Q: What are the sequences?

A: The target is the inactive histone-lysine N-methyltransferase SUVR2 from Pentapetalae, possibly just one domain: MNKKETKTRVANAFRAMKAIGISEDKVKPVLKSLLILYDKNWALIEEENYRALADAIFERDELEAAEQSKKKIVNSQTTIRKKQPRQLKSLSGR

The starting binder is a nanobody: QVQLVESGGGLVQAGGSLRLSCAASGFTSGDSVTYWYRQAPGKEREWVAAIPKGFDRTRYADSVKGRFTISRDNAKNTVYLQMNSLKPEDTAVYYCNVKVMDPDFDVDEYWGQGTQVTVSA

Predicted starting complex, target first:
């Protein structure tokens, strides 16, 4: 497949994903990974109105959200430890 | 520079299990696929399994389906190959390979140095 055909197929994939609210910056890394995985077989990407691409993007978003939730929990625990008031010790010291 | 280091190889009896690791460092963001290949003495290198980064779309060669499982730990930047029900014909040097697509949609790839797996009868 020549580079002009590749650019066209990429643009079509971006357009299809934009139509369902997925930005180009989320599409590009997943599309690249799927093209590697499918040995540049565009038919597997394009069938069923890019279902494989959309599904992979949603799966990646779930994984990234889980990673951010872990970081947020760690930061919250660290903040609580730093802000734990000495007043609890004073109350205990009755 | 990207570096790939395989580990976990060794000698095991038929029917046994091993887990290989491929640790990546020096690294590319985000949009890669990691492969395991193997090469037995006197044979051409053959594909074994693949896993993309960021989602769980694994693929396997027919000869290892149901026995081998590829997985990824993104926190450790490490890909694993769990090998169960090992057979003497699984004896090979196992190589980690990472493929990345550049902005022009051309593939770059990186290879580890390999880890020996020997399965005795």
């Amino acid at each position: 497949m020549n580079k002009k055909e590749t650019k066209t197929r990429v643009a079509n994939a971006f357009r299809a994903m934009k139509a369902i609210g997925i930005s180009e910056d989320k599409v590009k890394p997943v599309l690249k990974s799927l093209l590697i995985l499918y040995d540049k077989n565009w038919a597997l990407i394009e069938e069923e109105n890019y279902r494989a691409l959309a599904d992979a993007i949603f799966e990646r978003d779930e994984l990234e959200a889980a990673e951010q939730s872990k970081k947020k929990i760690v930061n919250s625990q660290t903040t609580i430890r730093k802000k734990q008031p000495r007043q609890l010790k004073s109350l205990s010291g009755r | 520079q990207v570096q790939l280091v395989e580990s976990g190889g060794g000698l095991v009896q038929a029917g046994g299990s091993l887990r290989l690791s491929c640790a990546a460092s020096g690294f590319t963001s985000g949009d890669s696929v990691t492969y395991w290949y193997r090469q037995a003495p006197g044979k051409e290198r053959e594909w074994v399994a693949a896993i993309p980064k960021g989602f769980d779309r694994t693929r396997y060669a027919d000869s290892v389906k149901g026995r081998f499982t590829i997985s990824r730990d993104n926190a450790k930047n490490t890909v694993y190959l769990q090998m169960n029900s090992l057979k003497p014909e699984d004896t090979a040097v196992y190589y980690c390979n990472v493929k990345v697509m550049d902005p022009d949609f051309d593939v770059d790839e990186y290879w580890g140095q390999g880890t020996q797996v020997t399965v005795s009868a």

Q: Where is the site?

A: It is largely helical, covering target K28 to K40 and A56 to L63, plus residues near the N-terminus. Numbering runs sequentially along each chain. Structures and outcomes are computed, not measured, and may be mistaken. Each mutant is compared with the template, the best design so far.

Q: Binder F55, in CDR2, rests against target S33, L34, A56 and E59. Is predicted binding enhanced by F55T?

A: No, diminished, and the mutant has no reliable pose. Threonine is probably too small to bridge those helices.

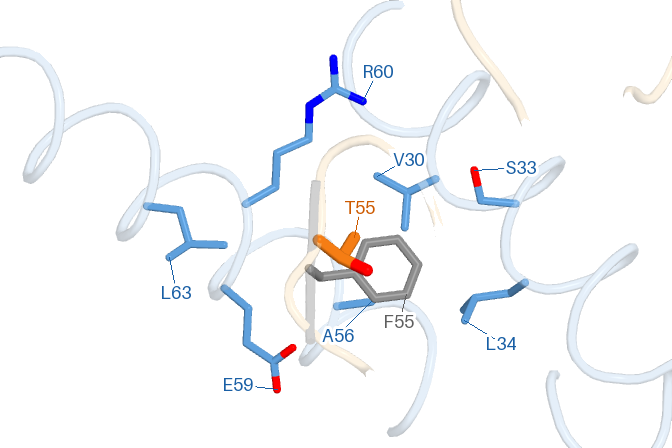
F55T beside target S33, L34, A56 and E59, with the old side chain gray, the new orange and target residues blue. Here and below, any dashes link polar atoms that lie close in one sampled model; the text follows the consensus of the predictions, so the two can differ.

Q: In CDR2, P52 grazes target S33, and G54 grazes target R60 and L63. Predict the consequence of P52Q/G54T.

A: Probably much weaker engagement, with no dependable pose. Replacing proline and glycine may reshape the loop, though neither edit can be blamed individually.

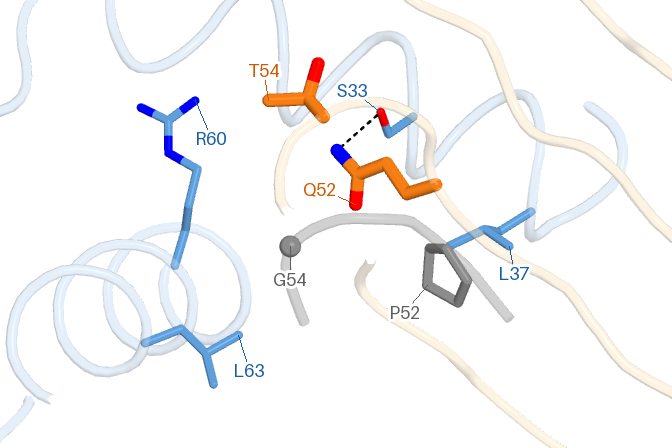
P52Q/G54T near target S33, L37, R60 and L63.

Q: Could G54S alone, beside target R60 and L63, cost the binder some grip?

A: No, the predicted grip tightens greatly, and this becomes the template. S54 settles against target R60, while binder Y35 gains a hydrogen bond to the target's L37 backbone. A small polar side chain may help seat the whole binder.

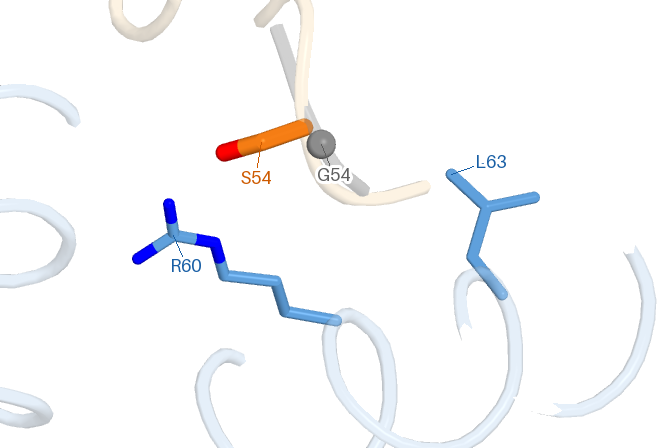
G54S with target R60 and L63.

Q: In CDR3, K99 touches target I36. F105 contacts target V10, K32 and L35, and its backbone hydrogen-bonds to K40. Does K99Q/F105W enhance binding?

A: No, predicted binding is essentially unaltered, so the template stays. Q99 still meets target I36. W105 adds target T6, F14, K28 and L31 but loses the backbone bond, so gains and losses may cancel.

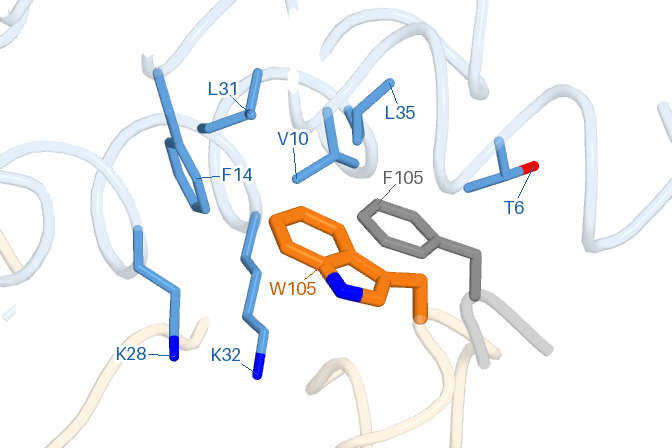
F105W among target V10, F14, L31, K32 and L35.

Q: Binder S54 lies against target R60, and K99 against target I36. What should S54E/K99V do to engagement?

A: Probably weaken it greatly, and no convincing pose emerges. Glutamate might seem suited to arginine, but it could be too long here, or valine could disturb CDR3.

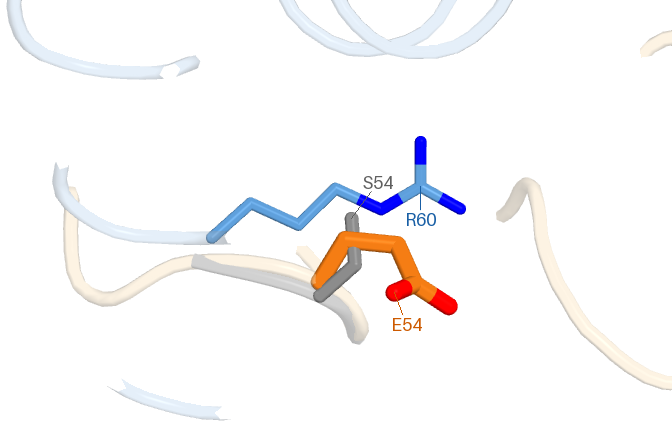
S54E, overlaid on the template's pose, beside target R60.

Q: V33, in CDR1, nestles against target S33, I36 and L37. Could V33W loosen the grip?

A: Yes, the modelled grip loosens sharply and the pose becomes uncertain. Tryptophan likely cannot fit so close to the helix.

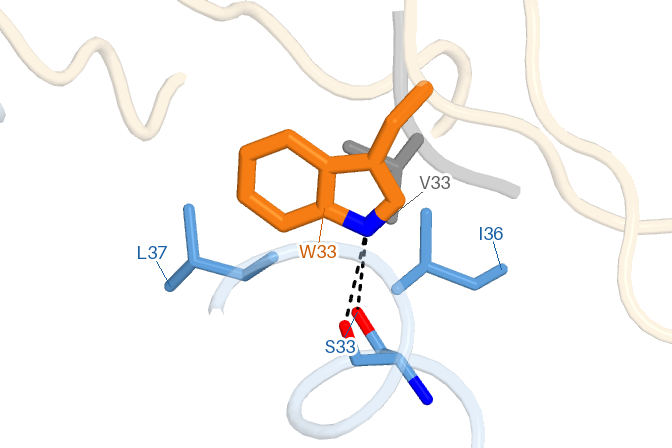
V33W facing target S33, I36 and L37.

Q: Binder R57 touches target L37, hydrogen-bonds to Y38 and forms a salt bridge with E59. Binder R59 contacts target L37 and Y38 and bonds to L37's backbone. Is binding enhanced by R57K/R59S?

A: No, it is predicted to be greatly diminished. K57 only brushes the old partners, S59 has no lasting contact, and binder Y35 loses its bonds to the target backbone. The arginines' reach and hydrogen bonding may have steadied this region.

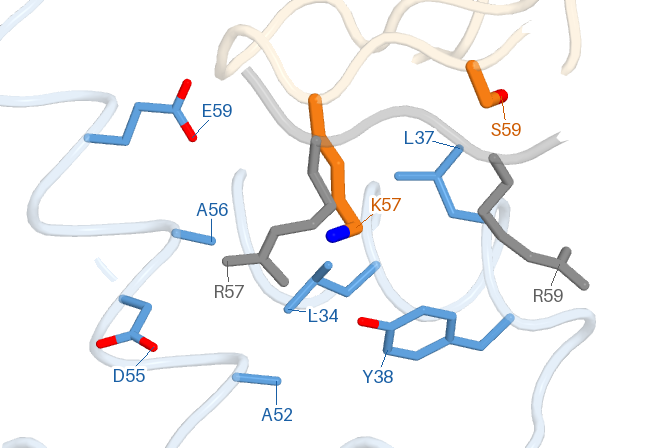
R57K/R59S near target L37, Y38 and E59.

Q: D31, in CDR1, touches target P29 and pairs with target R60. Predict the consequence of D31R.

A: Probably weaker engagement. The binder docks differently, with R31 against target A56 and salt-bridged to E59. Repulsion from target R60 plausibly disfavors the earlier pose.

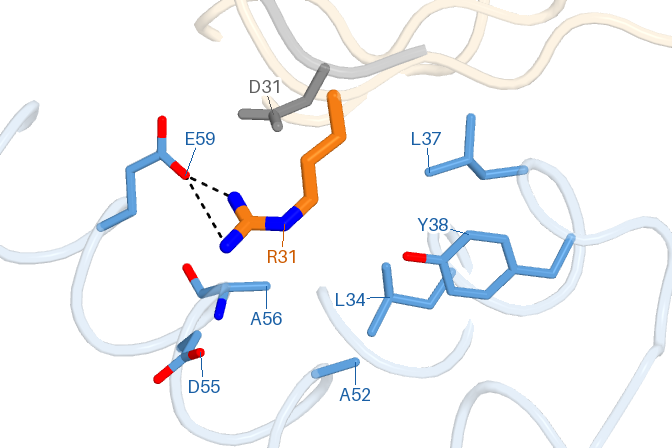
D31R near target A56 and E59, with the old binder overlaid on the new pose.

Q: S29, in CDR1, has no stable target contact, and binder D56 skims target E59. Could S29F/D56N cost some grip?

A: No, the predicted grip tightens, and both edits enter the template. N56 meets target L63, while F29 makes no steady contact. Binder D31 trades its salt bridge for a backbone hydrogen bond to target S33. Removing an acid near target E59 may help, though neither edit is isolated.

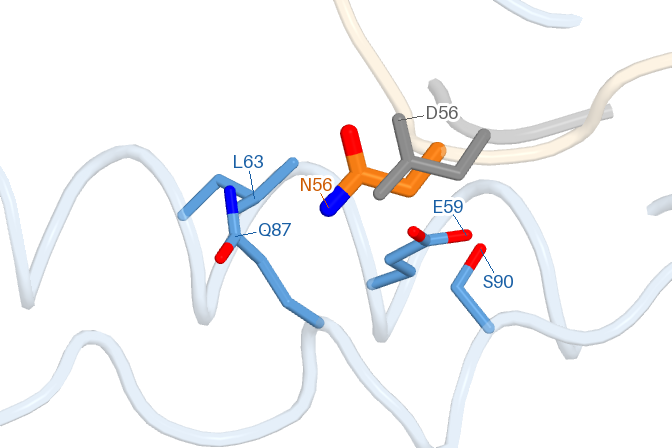
D56N near target E59 and L63.

Q: Binder R57 now touches target L37 and hydrogen-bonds to Y38 and the A52 backbone. V107, in CDR3, grazes target K40. Does R57Y/V107R enhance binding?

A: No, predicted binding falls steeply. Y57 keeps target L37 and Y38 but loses the A52 bond, and R107 pairs with target D39. These contacts do not explain so large a drop.

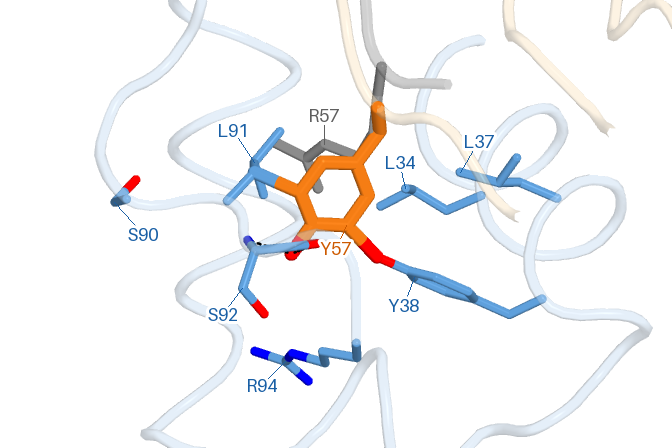
R57Y beside target L37 and Y38.

Q: Y35, in CDR1, hydrogen-bonds to the target backbone at I36 and L37. Binder F55 contacts target V30, S33, L34, A56 and E59. What is expected of Y35K/F55R?

A: Probably far weaker engagement, without a trustworthy pose. Flexible, charged side chains likely substitute poorly for rings on this partly nonpolar surface.

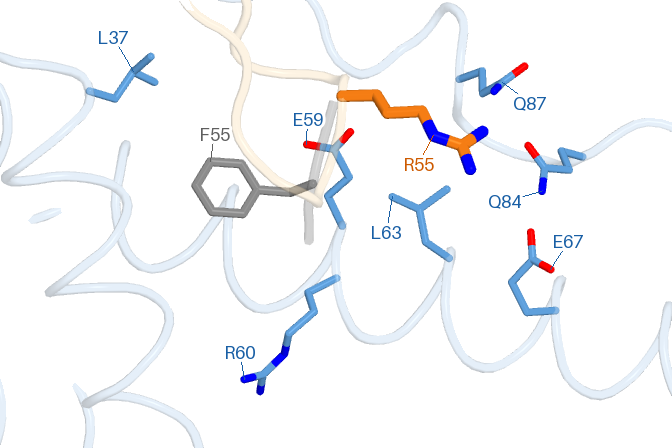
F55R, overlaid on the template's pose, near target L37, E59 and R60.

Q: Binder R59 lies against target L37 and Y38, bonding to L37's backbone, and K99 touches target I36. Could R59Y/K99Y cost grip?

A: Yes, the predicted grip loosens greatly, and the binder shifts. Y99 keeps target I36, while Y59 contacts target L37, I80 and P85. Both binder positions 35 and 59 lose their bonds to L37's backbone, which may explain the decline.

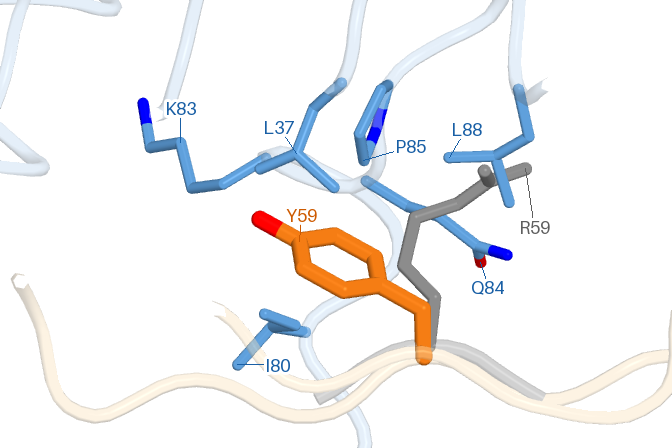
R59Y near target L37, I80 and P85, with the old binder overlaid on the new pose.

Q: In CDR3, K99 contacts target I36, and D104 brushes target K3. Is binding enhanced by K99Q/D104N?

A: No, it is computed to be essentially unaltered, and the template stands. Q99 retains target I36, while N104 has no persistent contact. Neither charge seems essential.

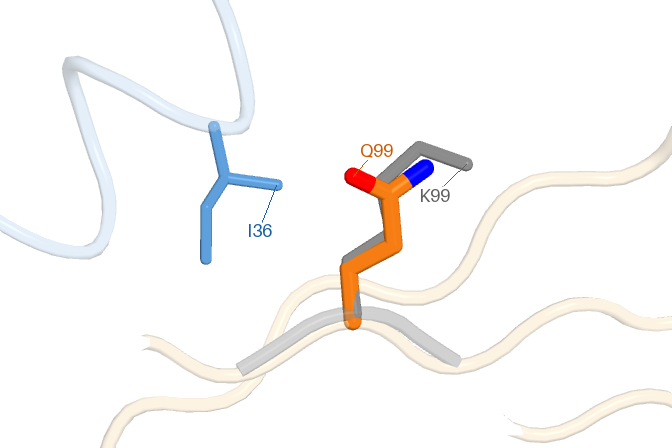
K99Q beside target I36.

Q: Binder R57 contacts target L37, Y38 and A52, and F105 contacts target T6, V10, L31, K32 and L35. Predict the consequence of R57I/F105W.

A: Probably stronger engagement, and both edits join the template. I57 keeps only target L37, a good nonpolar match. W105 leaves target T6 but reaches F14 and K28, and binder D31 regains its salt bridge with target R60. F105W brought no predicted gain alongside K99Q, so it cannot take sole credit.

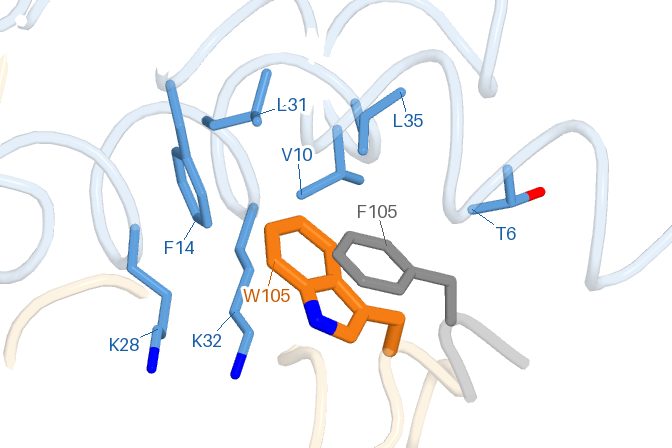
F105W among target V10, F14, K28, L31 and L35.

Q: In CDR2, K53 grazes target L63, while F55 contacts target V30, S33, L34, L37, A56 and E59. Could K53P/F55Y cost grip?

A: Yes, the modelled grip loosens greatly. The pose moves, leaving P53 against target S33 and Y55 against L63, and binder Y35 loses its bonds to the target backbone. The added hydroxyl may not fit, or proline may bend the loop.

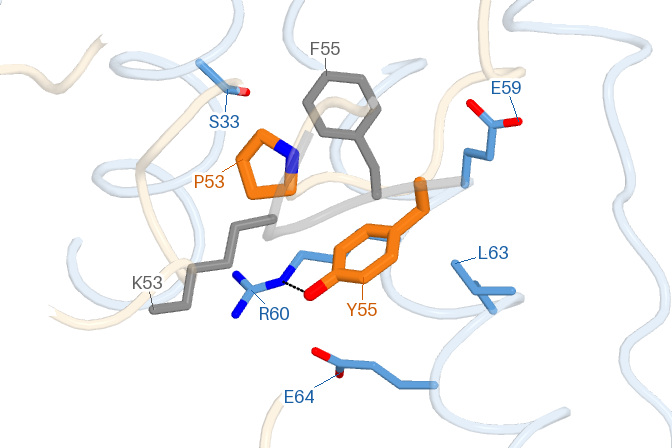
K53P/F55Y near target S33 and L63, with the old binder overlaid on the new pose.

Q: In CDR3, P103 skims target K32, and V107 skims target I36 and K40. Does P103M/V107L enhance binding?

A: No, predicted binding is essentially unaltered, so neither edit is kept. M103 still only brushes target K32. L107 rests on target I36, but binder W105 loses target F14, perhaps offsetting that gain.

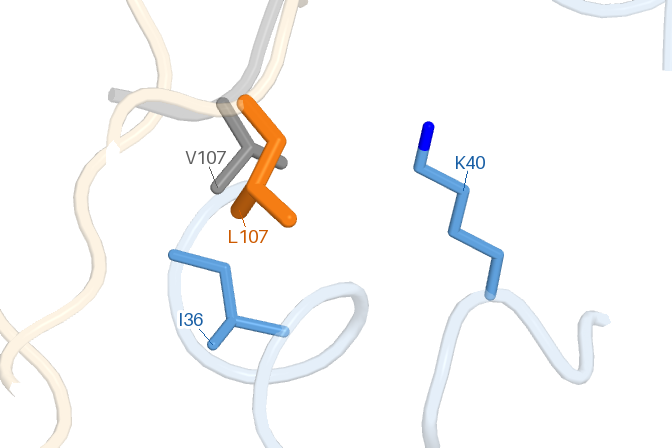
V107L near target I36 and K40.

Q: Which design is best overall?

A: The one carrying S29F/G54S/D56N/R57I/F105W, predicted to bind far better than the start, with a confidently modelled interface: QVQLVESGGGLVQAGGSLRLSCAASGFTFGDSVTYWYRQAPGKEREWVAAIPKSFNITRYADSVKGRFTISRDNAKNTVYLQMNSLKPEDTAVYYCNVKVMDPDWDVDEYWGQGTQVTVSA

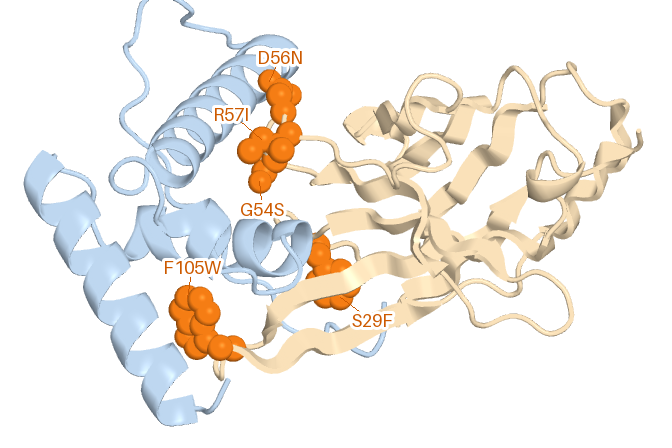
The final complex, with the target pale blue, the binder pale orange and the changed side chains as orange spheres.

Q: What does this target want from a binder?

A: The predictions favor nonpolar packing along the target helix that runs through L37, supported by hydrogen bonds to its backbone. On the binder, that means phenylalanine at 55 between the helices, compact valine at 33, and Y35 and R59 bonding to the helix's end. M101 and an aromatic at 105 cover target K32 and L35, with isoleucine at 57 against target L37.

Around that core, they favor small serine at 54 and aspartate at 31 facing target R60, and perhaps a neutral residue at 56 near target E59. Glutamine appears tolerated at 99. They argue against bulk at 33, positive charge at 31 and shrinking F55. Although several losses involve paired edits, it also looks safer to leave binder Y35, P52, K53 and R59 alone.